# Reading a nanobody interface with a toluene ABC transporter substrate-binding protein

Target, a toluene ABC transporter substrate-binding protein: MKKFIVCLILNFLSLSAYSTANDNNAGVDSYVNQLIKNGLEVFNDQNLTQDGKIAKSKMLILANLDLDWMAKFTLGVYRRTLTPEQIKQFTEVYGNYVSTVYADLVKNYHGQQPKVEQVRILDKGEFMVEMLIGTAKVNYLVRQKDASDNSSFKVSDVITEGVSMISSQQSEFMNILSNSGFDTLIDELVKKS

Starting binder, a 126-residue nanobody: QVQLQESGGGLVQAGGSLRLSCAASGRTISDYDVGWYRQAPGKEREFVATIDLEGDTYYADSVKGRFTISRDNAKNTVYLQMNSLKPEDTAVYYCAATDGDLGGGFRSIPVYKPYWGQGTQVTVSS

The two are predicted to dock like this:
Amino acid sequence: MKKFIVCLILNFLSLSAYSTANDNNAGVDSYVNQLIKNGLEVFNDQNLTQDGKIAKSKMLILANLDLDWMAKFTLGVYRRTLTPEQIKQFTEVYGNYVSTVYADLVKNYHGQQPKVEQVRILDKGEFMVEMLIGTAKVNYLVRQKDASDNSSFKVSDVITEGVSMISSQQSEFMNILSNSGFDTLIDELVKKS
Amino acid sequence: QVQLQESGGGLVQAGGSLRLSCAASGRTISDYDVGWYRQAPGKEREFVATIDLEGDTYYADSVKGRFTISRDNAKNTVYLQMNSLKPEDTAVYYCAATDGDLGGGFRSIPVYKPYWGQGTQVTVSS
């Protein structure tokens, strides 16, 4: 899991700078290419300390992940029995957790070269960006949050070799919720943040 | 853990109808986003239809207007009514479920469905 999630921030290098967009996919192609450029700028900045790279990576993650939706998804069936205040608390804690854990993976960056193979339209404003990173298949689920706004794209999941990041988190979080309860889940995520 | 069992498959002439059933045990079916998928020989498993926790339905373009998904909570069962069947509908049909509220086109993606039945064969002869 840790190796593959680094791909969201670390592994978009110069080969993906050209986008052969048709008119149906032009906005999402531009978004993905810009995300690559922003990540590379952080990782290759010789004027940043490692802590500086981690801090900027957290900012990129918070700006680009669909955290509200992802948080609700990872709670599974418990999103229906938790109070609105509990869900709001979890969403904030989840965002801090995800940004911290995955920004820290910048330490493992090795210059991997991503290749976009296909962009598929799943529904209006919902896309699967199919990538090959080395020999690994990596799919990014991307959602346009406002159909009239080309700057409203967010990444909703990363699927590496058929393993979904948010499905794996849901399984983990639902296990904690069922065995130990909501307060324990919050404490575990805060501890790892 | 929910367990799912499909039934109702068989051989049918083109233009005919079948109703598939997905009976749940271990858990209450209305707590799940439930869907039907199908797999023809040599092809990847493909989305057919879903019904979510609120009863909203979503269909693949290839089956819209011909197939209807429904839920009977008293029988803890989800149904797929298949009308105007074509030879292209020949496949093993699978019932699948997830705890989460998927929303949108993500509900068609099999990786988000951790619970699967064993499948039932549907064969449509020309």

The target's site combines helical residues, including Trp69, Phe73, Val77, Arg79 and Arg80, with strands bearing hydrophobic Leu122, Met128 and Leu141 and acidic Glu126 and Asp157. The starting nanobody meets it mainly through CDR3, its third binding loop. Numbering runs sequentially along each chain, without an antibody scheme.

All structures and binding effects here are computed, and only experiments could confirm them. Each mutant is made from and compared with the working design, the best one so far.

## CDR3 and the neighboring CDR2

What happens when Y58D in CDR2 is paired with G105H in CDR3?

The mutant comes out behind in the prediction. Binder Tyr58 only grazes target Asp123, while Gly105 makes a backbone hydrogen bond to target Glu126. Histidine may crowd that spot, but the mutant has no reliable modelled placement, and either change could be responsible.

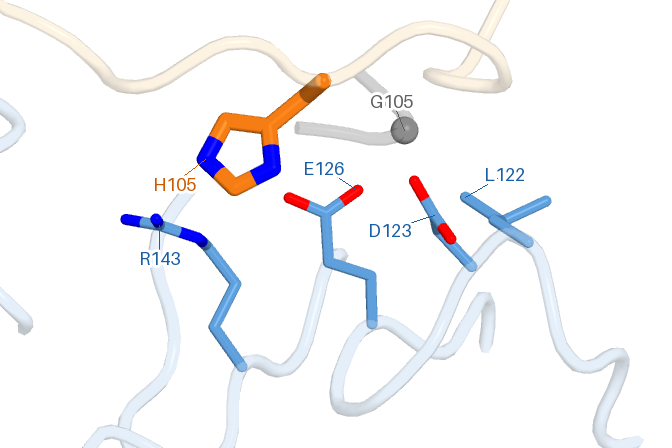
G105H near target Leu122, Asp123, Glu126 and Arg143, with the old residue gray, the new one orange and the target's residues blue. In every panel, a dashed line is a polar contact in that particular model; the text follows the consensus of the predictions, so the two can differ.

How does the binder fare with L53P and F106K?

The predicted effect is negative, and the bound arrangement becomes uncertain. Binder Leu53 hardly reaches target Arg80, but Phe106 nestles among target residues including Trp69, Leu122, Leu141 and Arg143. Charged lysine probably suits that largely hydrophobic pocket poorly, though proline could also distort CDR2.

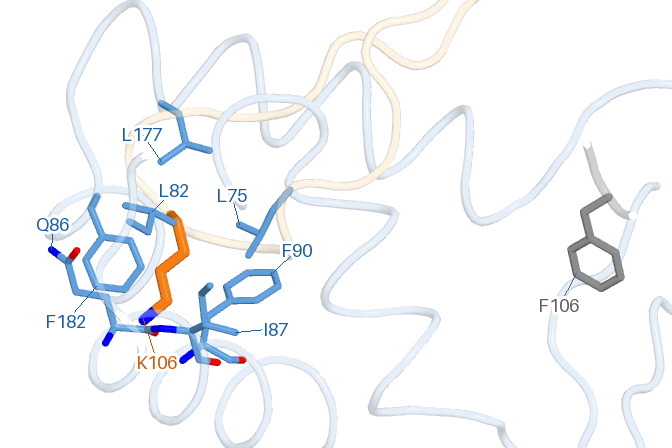
F106K, overlaid on the working design's pose, with target Leu75, Leu82, Ile87 and Phe90.

What do D99L and Y112F do in CDR3?

They are expected to reduce affinity, and no dependable complex emerges. Binder Asp99 rests on target Val77, while Tyr112 lies against target Phe73 and Ile166 and hydrogen-bonds to Asp157. Phenylalanine lacks the hydroxyl for such a bond, a plausible cost that cannot be separated from D99L.

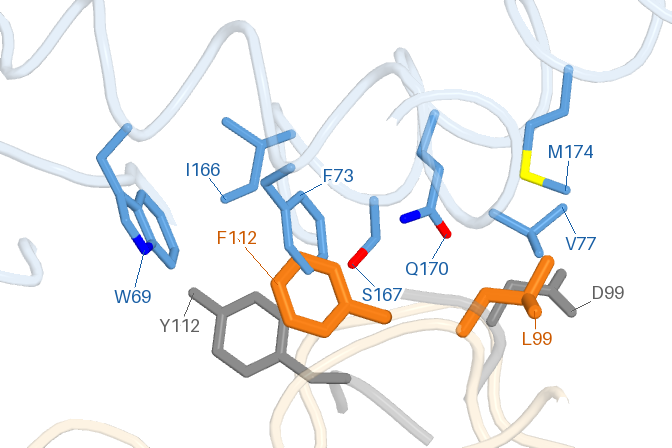
Y112F and D99L, overlaid on the working design's pose, with target Phe73, Val77, Ile166 and Gln170.

Where does a mutant carrying D52S and R107A rank?

It comes out far ahead in the prediction and becomes the working design. Neither position touches the target consistently, before or after, so direct contacts do not explain the gain. Elsewhere, binder Asp31 meets target Val77, binder Asp33 forms a salt bridge with target Arg79, and binder Phe47 reaches target Asp123, while binder Tyr112 stops packing against target Asp157. The smaller, uncharged side chains may let the loops settle differently, but neither change can take sole credit.

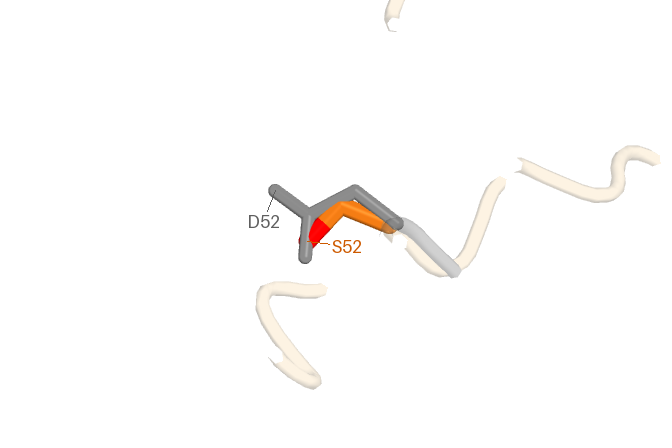
D52S, with the earlier binder overlaid on the mutant's pose and no target residue close enough to draw.

## Along the CDR3 loop

What follows from shortening a side chain with I109V?

This change is expected to enhance affinity and is carried forward. Binder Ile109 contacts target Leu122, Met128 and Leu141; valine keeps Met128 and Leu141 in this model. The smaller branched side chain may fit the hydrophobic strand surface more comfortably.

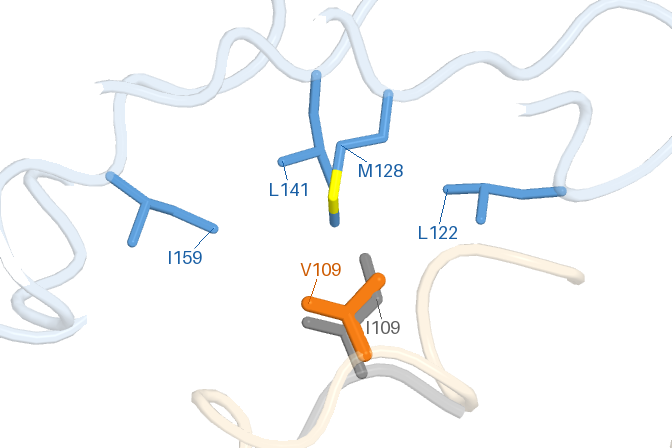
I109V beside target Leu122, Met128, Leu141 and Ile159.

How do the conservative changes D101E and F106Y compare?

Their predicted effect is strongly negative. Binder Asp101 has a backbone hydrogen bond to target Trp69, whereas glutamate merely brushes Phe73 and Arg79. Tyrosine at binder position 106 gains target Phe73 and a backbone bond to Glu126, but loses Leu122, Arg143 and Ser156. The added bulk of either change may shift a closely fitted loop.

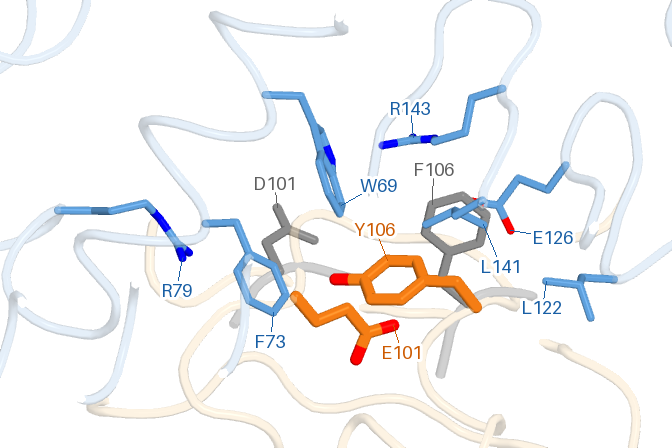
F106Y and D101E among target Trp69, Phe73, Arg79, Glu126 and Leu141.

What is the result of combining D99N with S108F?

The mutant comes out ahead in the prediction, and both changes join the working design. Binder residue 99 keeps the backbone hydrogen bond it now makes to target Gln170, and residue 108 still only skims target Leu122. Binder Leu102 even loses its packing against target Trp69, so the contacts leave this gain unexplained.

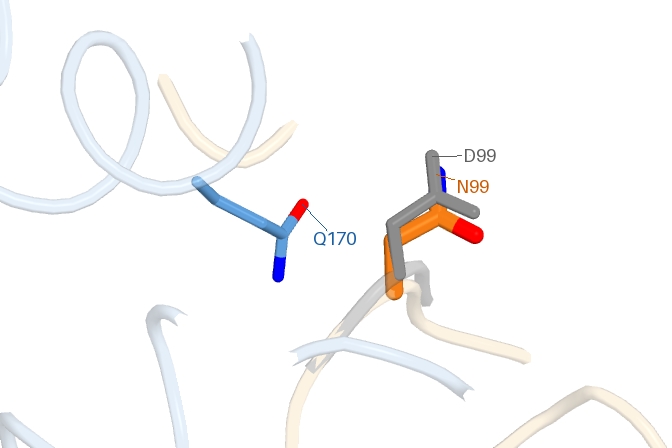
D99N beside target Gln170.

## The target's Arg79 and strand surface

Does E54D in CDR2 alter the prediction?

The predicted effect is about neutral, and the working design keeps Glu54. That glutamate lies against target Arg79 and forms a salt bridge with it, while the shorter aspartate scarcely reaches it. This suggests the bridge adds little by itself.

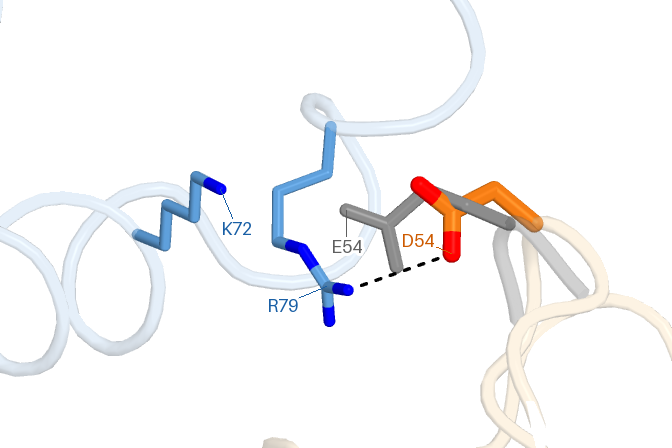
E54D near target Lys72 and Arg79.

What about E54Q together with G105I?

This pair is expected to reduce affinity sharply, with no trustworthy docked structure. Glutamine removes the charge that pairs with target Arg79, and isoleucine adds bulk where the binder's backbone bonds to target Glu126. Since E54D gives up the bridge at little predicted cost, G105I is the likelier cause, though it is not isolated.

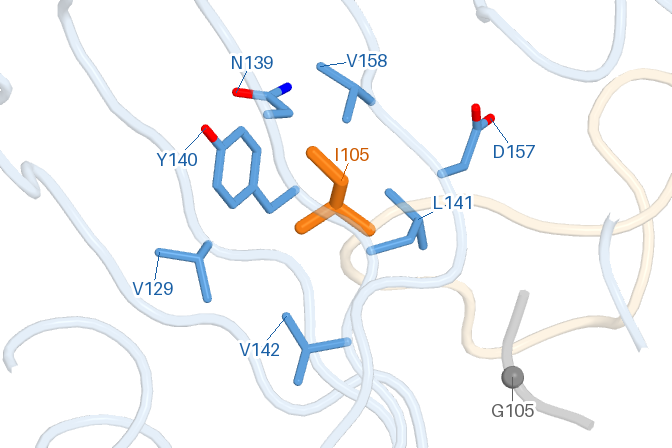
G105I, overlaid on the working design's pose, with target Tyr140, Leu141, Val142 and Asp157.

How does CDR3 respond to F108W and V111D?

The mutant falls far behind in the prediction and cannot be placed with confidence. Binder Phe108 has only a glancing contact with target Leu122, but Val111 sits against target Ile159 and Ser164. Burying a charge beside isoleucine is probably costly, although the larger tryptophan may contribute.

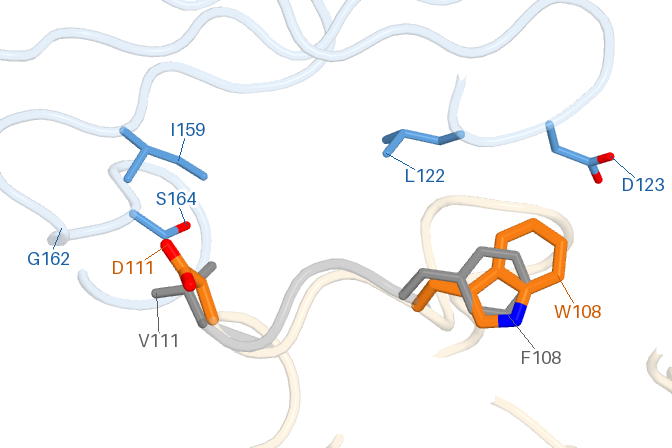
V111D and F108W with target Leu122, Asp123, Ile159 and Ser164.

What does the single change Y112I do?

Its predicted effect is strongly negative, leaving the binding orientation unresolved. Binder Tyr112 lies against target Phe73 and Ile166 and hydrogen-bonds to Asp157. Isoleucine offers neither ring nor hydroxyl, so hydrophobicity alone appears insufficient here.

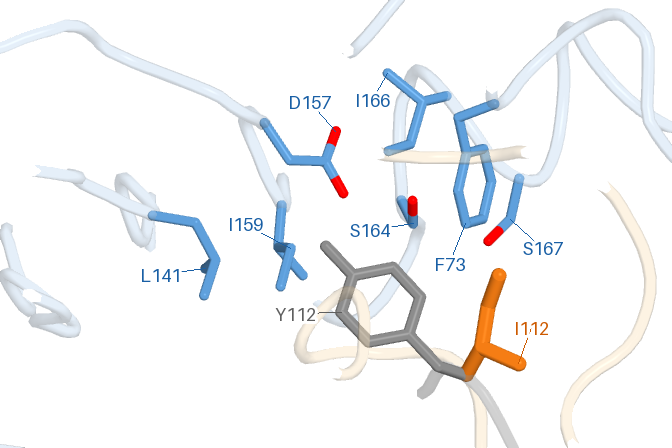
Y112I, overlaid on the working design's pose, with target Phe73, Asp157 and Ile166.

How does G105S perform on its own?

It comes out behind in the prediction. Serine preserves glycine's backbone bond to target Glu126, adds further hydrogen bonding to that residue, and touches target Leu122 and Asp123. Extra contacts need not help: the loop may favor a backbone shape that glycine adopts most easily, which would also fit the histidine and isoleucine mutants.

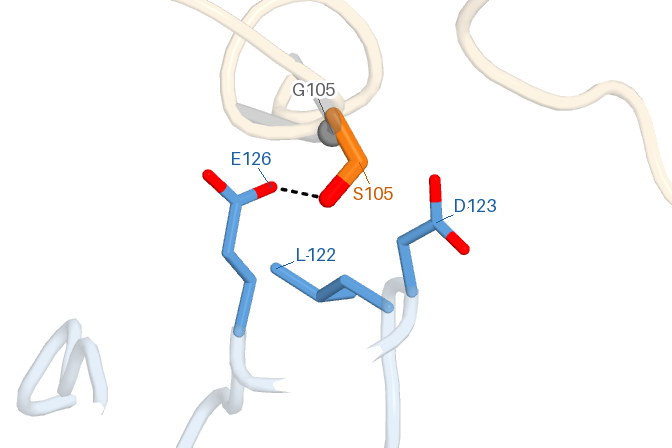
G105S beside target Leu122, Asp123 and Glu126.

## The target's helical face

What comes of L53W in CDR2 with D101G in CDR3?

Together they are expected to reduce affinity greatly. Binder Leu53 now rests on target Val77, Arg79 and Arg80; tryptophan trades Val77 for Gly76 and adds a backbone bond to Arg80. Binder Gly101 loses the backbone bond to target Trp69. Salt bridges from binder Asp33 to target Arg79 and binder Asp61 to target Lys124 also vanish, as does the bond from binder Asn99 to target Gln170, suggesting a wider shift.

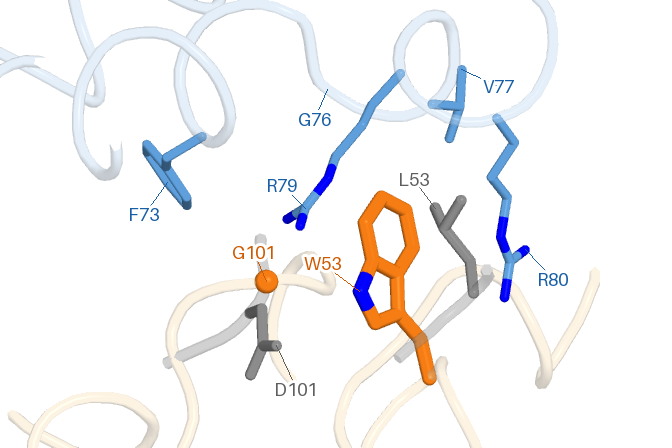
L53W and D101G with target Phe73, Gly76, Val77, Arg79 and Arg80.

Where do L102G and G105F leave the binder?

They put it far behind in the prediction, without a well-defined complex. Binder Leu102 contacts target Phe73 and makes a backbone bond to Arg143, while binder Gly105 bonds to target Glu126. Removing the leucine side chain and forcing a ring into the glycine position could each disrupt the loop.

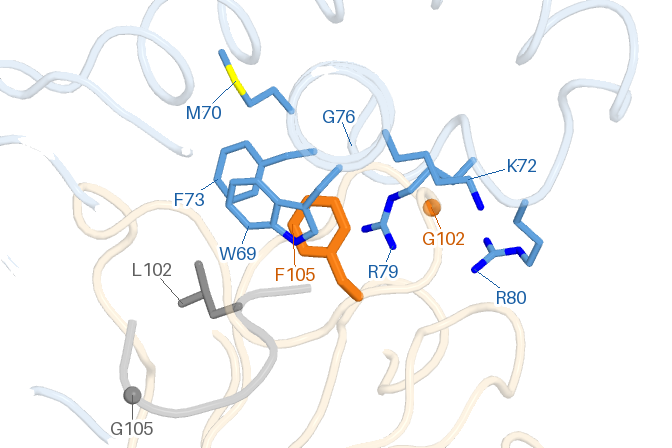
G105F and L102G, overlaid on the working design's pose, with target Trp69, Phe73 and Arg79.

What is the effect of the adjacent changes N99S and G100I?

The predicted effect is strongly negative, and no convincing placement results. Binder Asn99 makes a backbone bond to target Gln170, and binder Gly100 lightly touches target Phe73, Arg79 and Gln170. There may be no room for isoleucine, but serine's share is unknown.

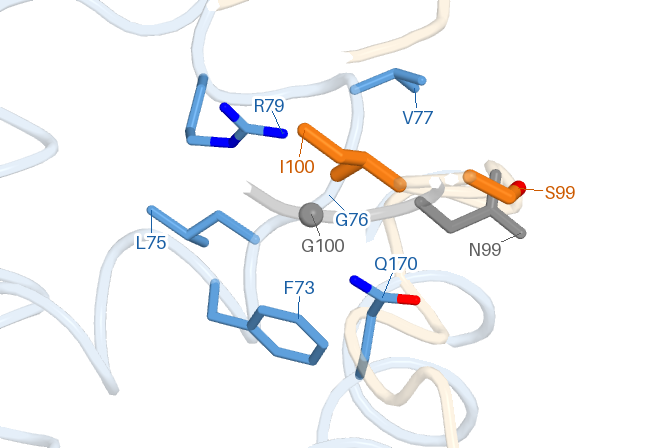
G100I and N99S, overlaid on the working design's pose, with target Phe73, Arg79 and Gln170.

How does L53F fare alone?

It is expected to reduce affinity. Where leucine spans target Val77, Arg79 and Arg80, phenylalanine retains only Arg80. Binder Asp31, Glu54 and Val109 also lose packing against target Val77, Arg79 and Leu122, respectively. A flat ring seems to fit this surface less well than branched leucine.

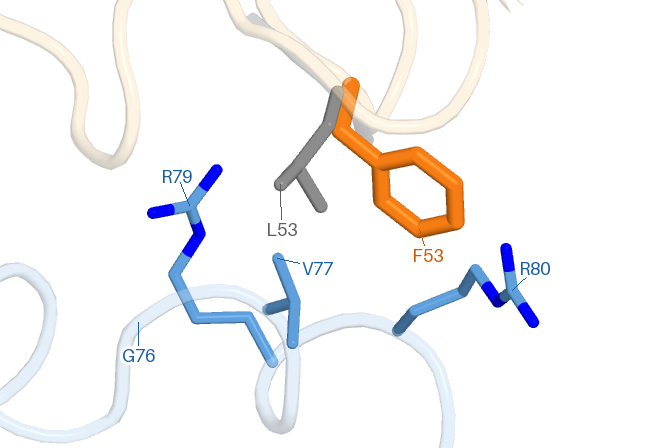
L53F beside target Gly76, Val77, Arg79 and Arg80.

What happens when L53W accompanies A107R?

The mutant comes out far behind in the prediction. Tryptophan keeps target Arg79 and Arg80 but loses Val77, and binder residue 107 makes no lasting contact either way. Binder Glu54 and Asp61 lose their salt bridges, although binder Asn99 and Tyr112 gain packing on target Val77 and Asp157, respectively. Both changes are suspect, since other aromatic mutants at 53 also trail and Arg107 undoes part of a favorable pair.

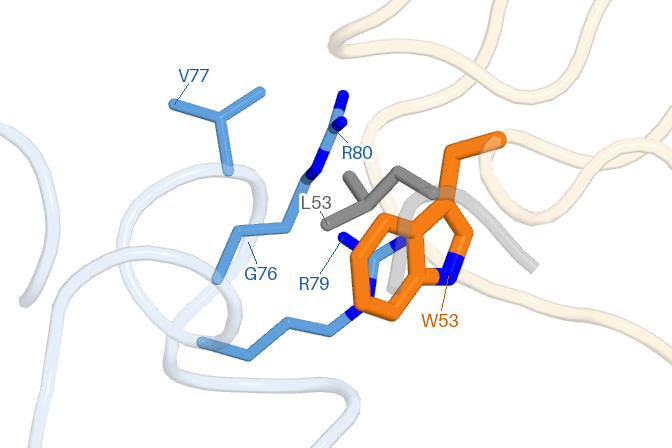
L53W beside target Gly76, Val77, Arg79 and Arg80.

## The whole interface

The best design overall carries D52S, D99N, R107A, S108F and I109V, and comes out far ahead of the start in the prediction, with a confidently modelled interface.

Its sequence: QVQLQESGGGLVQAGGSLRLSCAASGRTISDYDVGWYRQAPGKEREFVATISLEGDTYYADSVKGRFTISRDNAKNTVYLQMNSLKPEDTAVYYCAATNGDLGGGFAFVPVYKPYWGQGTQVTVSS

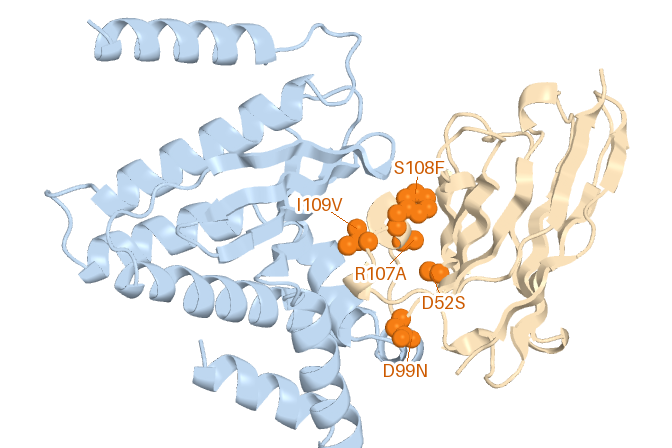
The whole final complex, with the target pale blue, the binder pale orange and side chains that differ from the start as orange spheres.

The predictions favor a binder whose CDR3 carries the hydrophobic core of the interface: Phe106 in the pocket by target Trp69 and Leu141, Leu102 on target Phe73, compact Val109 and Val111 against the strands, and Tyr112 offering both a ring and a hydrogen bond to target Asp157. They also favor keeping binder Asn99, Asp101 and Gly105, which make backbone hydrogen bonds.

Around that core, the preferred models place binder Leu53 on the helical face, acidic Asp31, Asp33 and Glu54 by target Arg79 and Arg80, and binder Asp61 by target Lys124, though position 54 tolerates aspartate. Small, uncharged residues at binder positions 52 and 107 are favored as a pair. The predictions argue against aromatic rings at 53, replacing Gly105 or Tyr112 and, less certainly because those changes come in pairs, charge at 106 or 111 and bulk at 100.